The target was a polymerase beta nucleotidyltransferase domain-containing protein.

Target sequence: MKSTDIIIEQLKKTKPQAIILFGSAARGEMGKDSDFDLLVIQETKKDYFDRVREVRAEIRANVPLDIIVLTPKEARELPKKNSFFAQILKEGKLLYGRI

Starting antibody Fv, numbered sequentially along each chain: VH: EVQLVESGGGLVQPGGSLRLSCAASGFTLRDYEMNWVRQAPGKGLEWVGEIDDGDGDDTTHYAESVKGRFTISRDDSKNSLYLQMNSLKTEDTAVYYCARFDSLPADDDNPDDNMEPWGQGTTVTVSS VL: DIVMTQTPLSLSVTPGQPASISCKSSQSLRLYKNIYSLNWVLQKPGQSPQRLIYEASKRDSGVPDRFSGSGSGTDFTLKISRVEAEDVGVYYCMQLGHGVTFGQGTKLEIK

Structure prediction before any mutation:
Amino acid sequence: MKSTDIIIEQLKKTKPQAIILFGSAARGEMGKDSDFDLLVIQETKKDYFDRVREVRAEIRANVPLDIIVLTPKEARELPKKNSFFAQILKEGKLLYGRI
Amino acid sequence: EVQLVESGGGLVQPGGSLRLSCAASGFTLRDYEMNWVRQAPGKGLEWVGEIDDGDGDDTTHYAESVKGRFTISRDDSKNSLYLQMNSLKTEDTAVYYCARFDSLPADDDNPDDNMEPWGQGTTVTVSS
Amino acid sequence: DIVMTQTPLSLSVTPGQPASISCKSSQSLRLYKNIYSLNWVLQKPGQSPQRLIYEASKRDSGVPDRFSGSGSGTDFTLKISRVEAEDVGVYYCMQLGHGVTFGQGTKLEIK
Repeated sequence: MKSTDIIIEQLKKTKPQAIILFGSAARGEMGKDSDFDLLVIQETKKDYFDRVREVRAEIRANVPLDIIVLTPKEARELPKKNSFFAQILKEGKLLYGRI
Repeated sequence: EVQLVESGGGLVQPGGSLRLSCAASGFTLRDYEMNWVRQAPGKGLEWVGEIDDGDGDDTTHYAESVKGRFTISRDDSKNSLYLQMNSLKTEDTAVYYCARFDSLPADDDNPDDNMEPWGQGTTVTVSS
Repeated sequence: DIVMTQTPLSLSVTPGQPASISCKSSQSLRLYKNIYSLNWVLQKPGQSPQRLIYEASKRDSGVPDRFSGSGSGTDFTLKISRVEAEDVGVYYCMQLGHGVTFGQGTKLEIK
């Protein structure tokens, strides 16, 4: 079972709308020290650090992870006005769910 | 021009109530997370609370020192933010600011959405 | 809650000399990779606060390049390479990832 498949199964516990792989892994440019970059889209009323802590608490993978957590509204609106998030969606691979 | 203007400050006795207003111009207030910050005389800045943008549940969060006594609300038709303060204490004496904060990674290519406007403040004095 | 600790709390500087202000957080302020939810705000005498630095190291529009922010994780620094008279005021660091918390402030004066 691939590491990404394990991570996806663990993250389903937080009931995400979508999980997107981005960064070097999505571009096929992984180096020795590269992290997996994940965008998790889920409904939440929590402050940002609490969102990430909740998501990380479900993951028991032995790979380095960098995680961004957005609400569905943030995921729709931020790429329209923020080039950082626009680039994530441009290069990202949908691993689970829908945007 | 982006502007925030607070009003409604004044002198009130302990145990009293006061409602502060923050009028926004130059941007649509409901599209942004909004915050109240206060500053007691001669003291530093203290966060009071926040309200999410208007397309969400209007979820609010408060500092522990004001939780249960203060309520943040928004009126989209007036492009205004409010702070209802109940059960006021002398410790609540401060200048109150409204501000727009952004806790997510900023877009360096769009400076209008990468702003942190603060109002000029309104003074609340709680004294017997 | 995240505690933000600034040092020093007061700084008296001869014009033209450098200044350095430290801010330490009780938890990591990392949003993603080298992006940190850490801003520096200046309150000049009689004025509202205004942002100088965001994401630990990025200067706000119109902020002179003599101001620089650095740091990572829990340790952050604001530096002013050559202090000028208009730099007088109180400097606050602030975190934005779990509610909002300000440091105690550092009062910068000219001597």

All structures and binding effects described here were computed, not measured.

In the model, heavy-chain Leu104Asp appeared to leave the antibody no better or worse at binding. The CDR-H3 leucine had rested against target Tyr48 and Leu70, whereas the aspartate found no lasting partner. The mutant also docked differently, so the tie said little about whether this hydrophobic patch tolerated a charge. The starting sequence remained the working design.

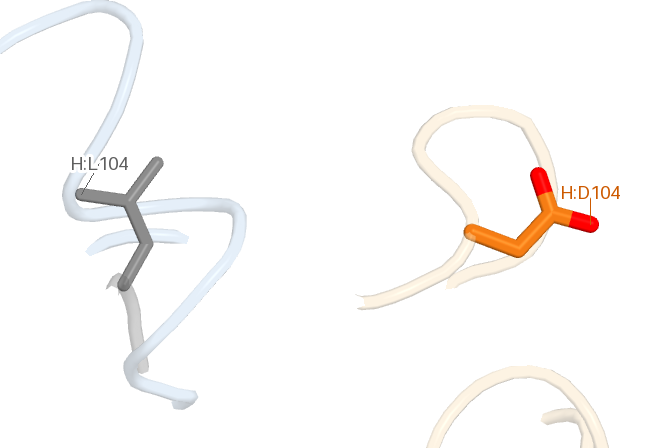
Heavy-chain Leu104Asp, with the old binder laid onto the new pose; close-ups show the old side chain in gray, the new in orange and any nearby target residues in blue. These views use one predicted model apiece and draw its polar contacts as dashes; the text follows the consensus of the predictions, so the two can differ.

The next swap modeled was heavy-chain Ala106Tyr, which left predicted binding about the same and was not kept. Either side chain at this CDR-H3 position only grazed target Asn82, so the ring added little directly. Nearby, heavy-chain Leu104 reached target Glu74, while heavy-chain Pro105 slipped off target Phe84.

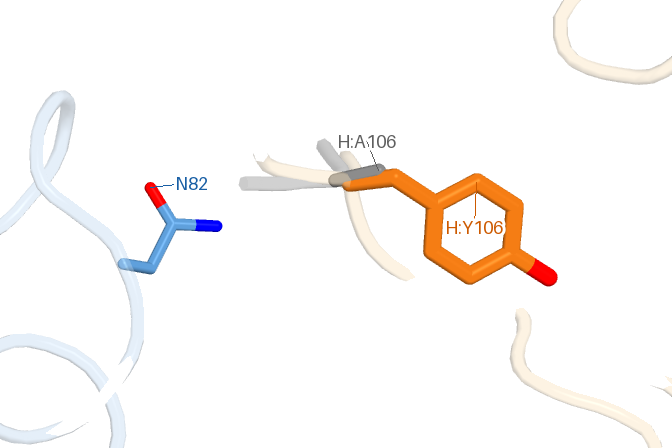
Heavy-chain Ala106Tyr beside target Asn82.

For light-chain Gly97Val, predicted affinity fell far below that of the working design. This CDR-L3 glycine had hydrogen-bonded, backbone to backbone, with target Tyr48 and Phe49. The mutant could not be placed reliably on the target, but such a close approach of main chains plausibly left no room for a branched side chain.

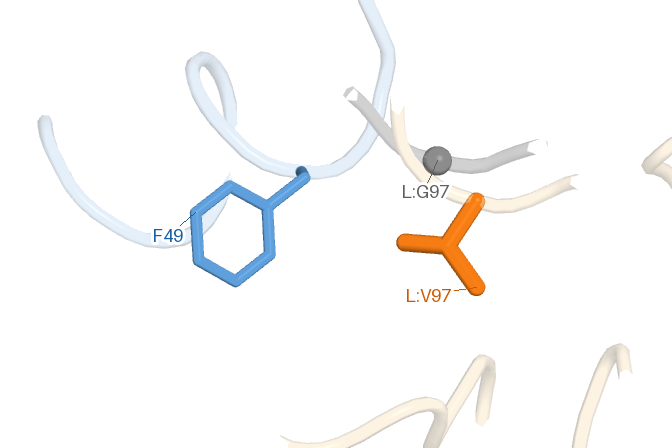
Light-chain Gly97Val with target Phe49.

Light-chain Gly97Asn also appeared to make the modeled antibody worse at binding, though less severely. Again, no dependable pose emerged. Asparagine can adopt some backbone conformations favored by glycine, which may have softened the loss. Glycine stayed.

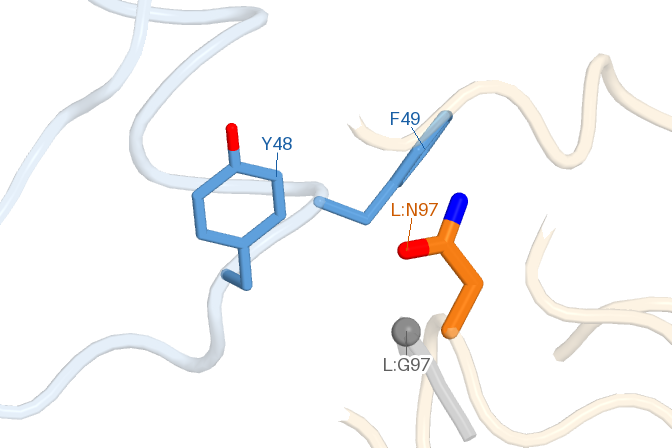
Light-chain Gly97Asn with target Tyr48 and Phe49.

When heavy-chain Leu104Trp was modeled, it appeared to enhance binding. The indole kept leucine's contacts with target Tyr48 and Leu70 and extended to Glu74, Leu78 and Phe85. Fuller coverage of this mostly hydrophobic surface probably outweighed the loss of a salt bridge between heavy-chain Asp53 and target Lys73. This mutant became the working design.

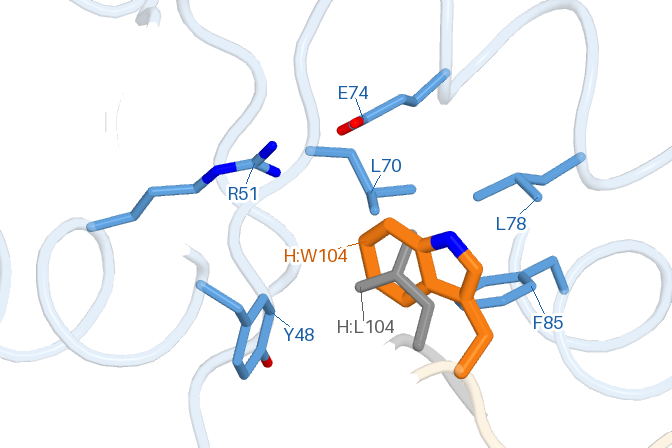
Heavy-chain Leu104Trp among target Tyr48, Arg51, Leu70, Glu74, Leu78 and Phe85.

With heavy-chain Asp31Gln, predicted affinity showed no real departure from the working design. Both residues at this CDR-H1 site merely brushed target Lys81, suggesting that the negative charge had contributed little. The swap was dropped.

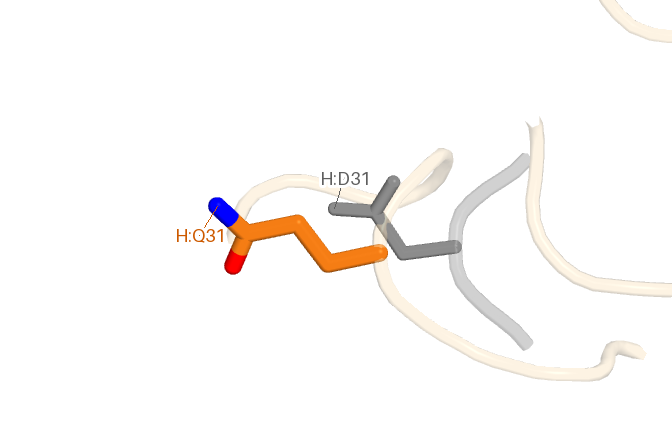
Heavy-chain Asp31Gln, with no target residue near enough to draw.

In the model, light-chain Gly97Tyr left the antibody far worse at binding. Tyrosine lay against target Phe49, but the backbone hydrogen bonds disappeared, and light-chain Ile2 and Leu29 lost their own hold on that phenylalanine. The ring seemed to displace existing packing, and a new salt bridge from light-chain Arg30 to target Asp66 did not compensate.

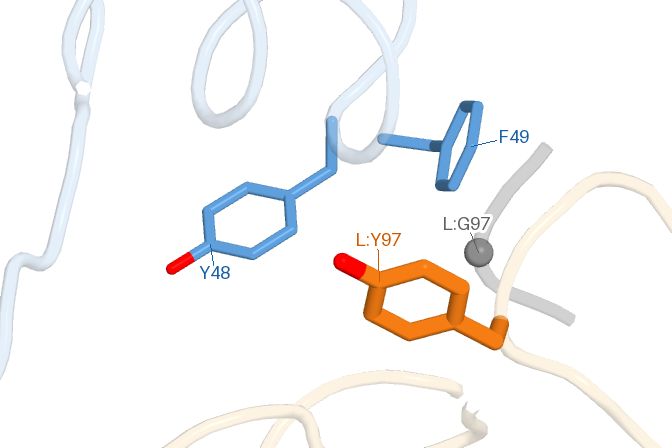
Light-chain Gly97Tyr with target Tyr48 and Phe49.

Modeling heavy-chain Asp109Asn suggested essentially unaffected binding. The amide hydrogen-bonded to target Ser83 as the carboxylate had, so this CDR-H3 contact apparently did not require a charge. The working design kept its aspartate.

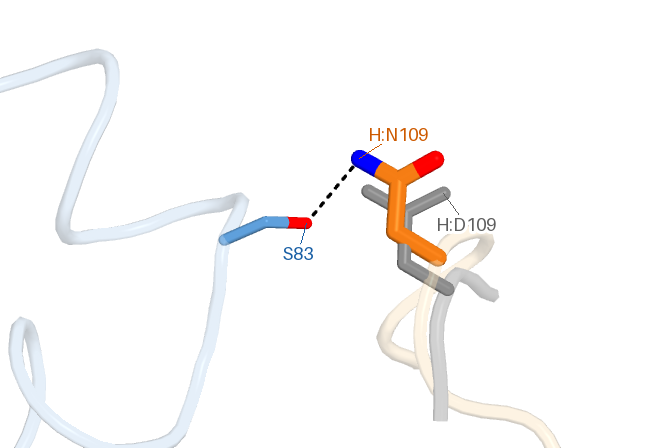
Heavy-chain Asp109Asn beside target Ser83.

Light-chain Arg30Tyr brought a decline in predicted affinity and was set aside. The CDR-L1 arginine had only skimmed target Phe49, while tyrosine hydrogen-bonded to target Asp66. However, light-chain Gly97 lost its backbone bond to target Tyr48, and light-chain Ile35 left target Phe84. The local gain probably came at the cost of how the light chain sat as a whole.

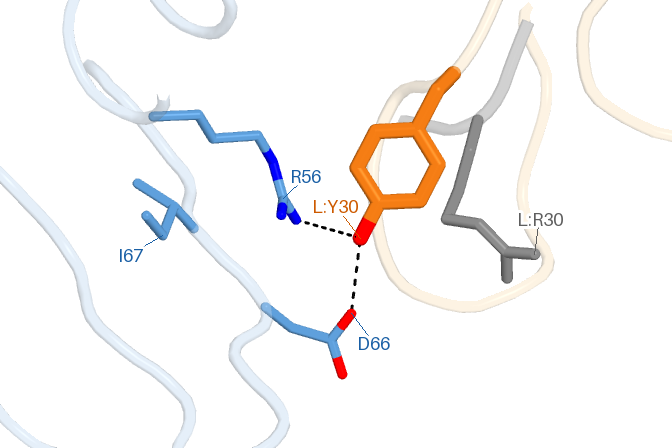
Light-chain Arg30Tyr with target Arg56, Asp66 and Ile67.

As modeled, light-chain Ser37Trp made the antibody neither better nor worse at binding. Serine in CDR-L1 had scarcely reached target Phe49, whereas tryptophan pressed against both it and Tyr48. The heavy chain gained salt bridges to target Lys73 and Lys81, but its Pro105 came away from target Phe84 and Phe85, and its Asp109 from target Ser83. Gains and losses may have canceled, and serine was retained.

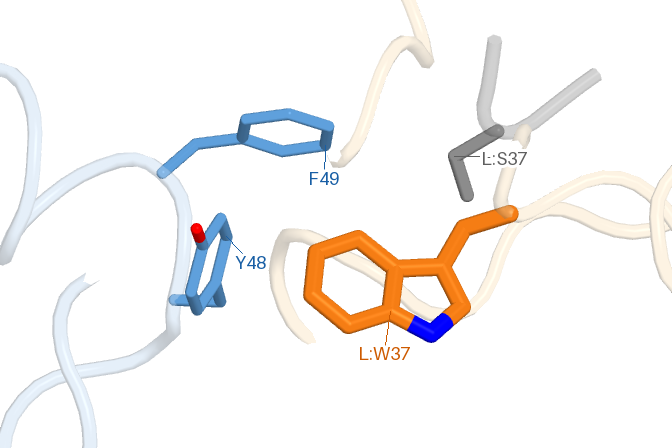
Light-chain Ser37Trp with target Tyr48 and Phe49.

The next mutant, light-chain Tyr32Asp, was predicted to impair binding severely. This CDR-L1 tyrosine had nestled among target Phe22, Asp37, Asp66, Ile68 and Phe84, hydrogen-bonding to Asp37. The mutant had no trustworthy pose, but the likely penalties were lost aromatic packing and a negative charge facing the target's aspartates.

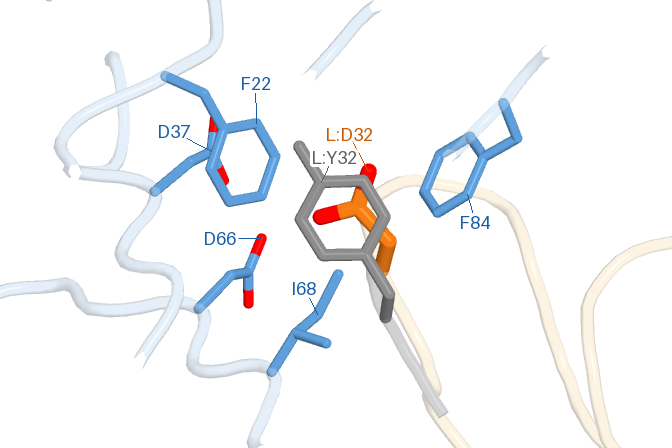
Light-chain Tyr32Asp among target Phe22, Asp37, Asp66, Ile68 and Phe84.

For light-chain Gly97Ala, computed affinity dropped below that of the working design. Alanine touched target Phe49 but lacked glycine's backbone bonds. Hydrogen bonds from light-chain His98 to target Asp50 and from light-chain Gly99 to target Asp47 also vanished. Even a methyl group seemed enough to unseat this stretch of CDR-L3.

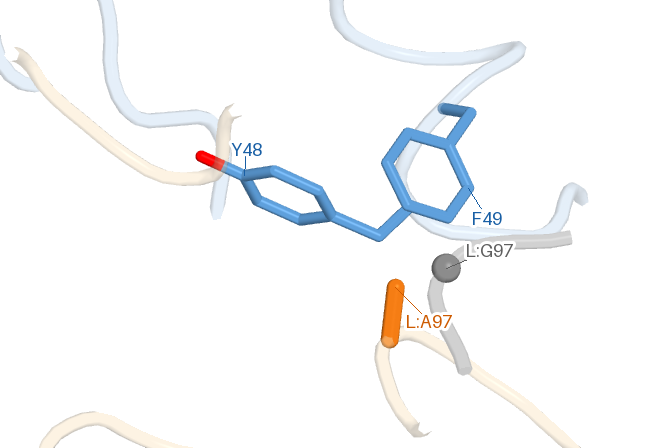
Light-chain Gly97Ala with target Tyr48 and Phe49.

In the model, light-chain Gly97Lys left the antibody much worse at binding. Like tyrosine, lysine traded the backbone bonds for contact with target Phe49, which light-chain Ile2 and Leu29 no longer reached. New salt bridges from light-chain Arg30 to target Asp35 and Asp66 apparently could not replace that close fit, and glycine again stayed.

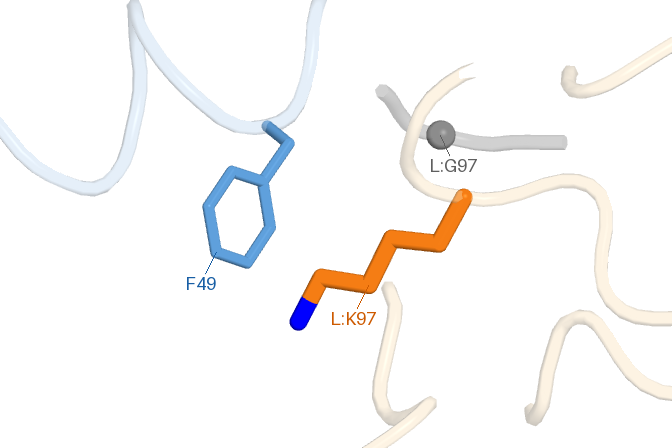
Light-chain Gly97Lys with target Phe49.

Light-chain His98Arg, when modeled, appeared to strengthen binding and was carried forward. The CDR-L3 histidine's hydrogen bond to target Asp50 became a salt bridge, and arginine also lay against target Asp47. A positive charge plausibly suited this acidic patch despite nearby target Arg53. Elsewhere, heavy-chain Asp53 regained its salt bridge to target Lys73, while heavy-chain Trp104 lost contact with target Leu70 and Glu74.

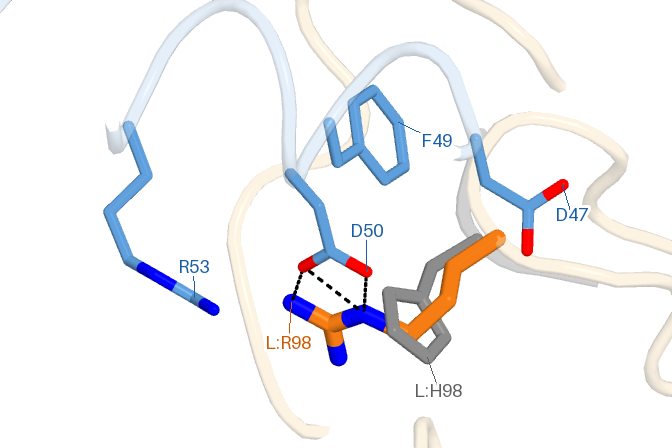
Light-chain His98Arg among target Asp47, Phe49, Asp50 and Arg53.

With heavy-chain Ser103Leu, predicted affinity improved over the working design. The CDR-H3 serine had made no persistent target contact, whereas leucine settled against target Tyr48. Added nonpolar cover for that ring likely mattered more than the backbone hydrogen bond that light-chain Leu31 stopped making to it. The swap joined the working design.

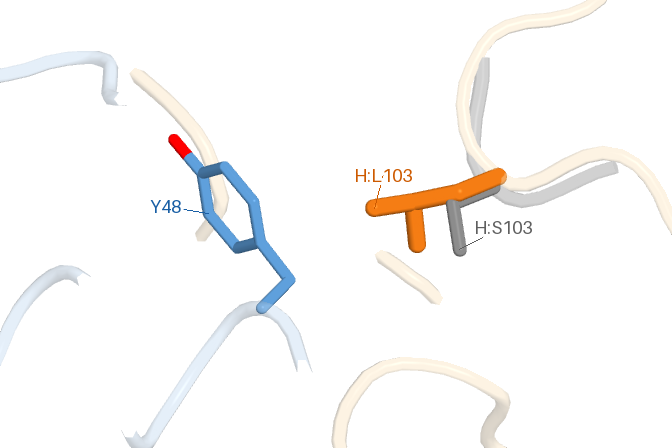
Heavy-chain Ser103Leu beside target Tyr48.

Heavy-chain Gly54Glu appeared to leave modeled binding no better or worse and was not adopted. The CDR-H2 glycine had lightly touched target Lys73. Although its charge complemented that lysine, glutamate formed no stable contact with the target.

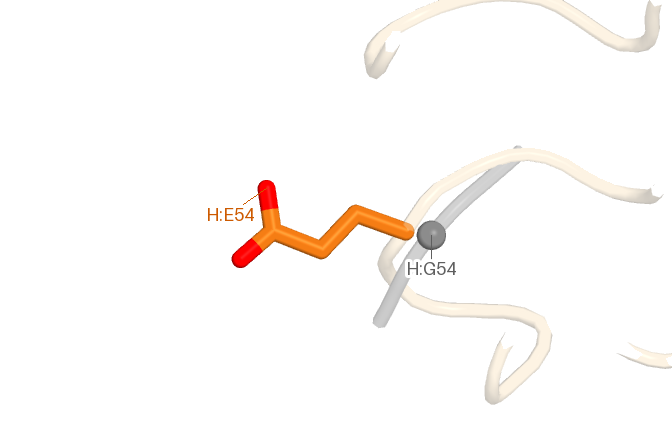
Heavy-chain Gly54Glu, with no target residue near enough to draw.

The best design overall combined heavy-chain Ser103Leu + Leu104Trp with light-chain His98Arg. It was predicted to bind far better than the start, with a confidently modeled interface.

Final sequence: VH: EVQLVESGGGLVQPGGSLRLSCAASGFTLRDYEMNWVRQAPGKGLEWVGEIDDGDGDDTTHYAESVKGRFTISRDDSKNSLYLQMNSLKTEDTAVYYCARFDLWPADDDNPDDNMEPWGQGTTVTVSS VL: DIVMTQTPLSLSVTPGQPASISCKSSQSLRLYKNIYSLNWVLQKPGQSPQRLIYEASKRDSGVPDRFSGSGSGTDFTLKISRVEAEDVGVYYCMQLGRGVTFGQGTKLEIK

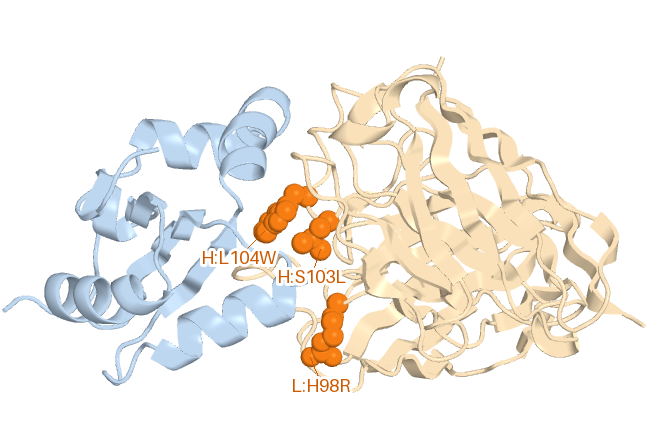
The final complex, with the target in pale blue, the binder in pale orange and side chains that differ from the start as orange spheres.

Taken together, the predictions favored hydrophobic cover around target Tyr48 and Phe49. Heavy-chain Leu103 and Trp104 both met Tyr48, with the broad indole also spanning target Ile68, Leu78 and Phe85, while light-chain Ile2, Leu29 and Leu31 gathered around Phe49. They favored glycine at light-chain 97, where every replacement tried fared worse, followed by an arginine facing target Asp47 and Asp50. At target Asp37 and Asp66, the preferred arrangement was an aromatic, hydrogen-bonding light-chain Tyr32 flanked by basic Arg30 and Lys33. Heavy-chain Asp57 paired with target Lys45, and heavy-chain Asp107 bonded to target Ser83, though neither was varied.

The predictions argued against any side chain at light-chain 97, an acid at light-chain 32, and new contacts gained at the expense of the CDR-L3 backbone bonds. Swaps at heavy-chain 31, 54, 106 and 109 offered no predicted benefit.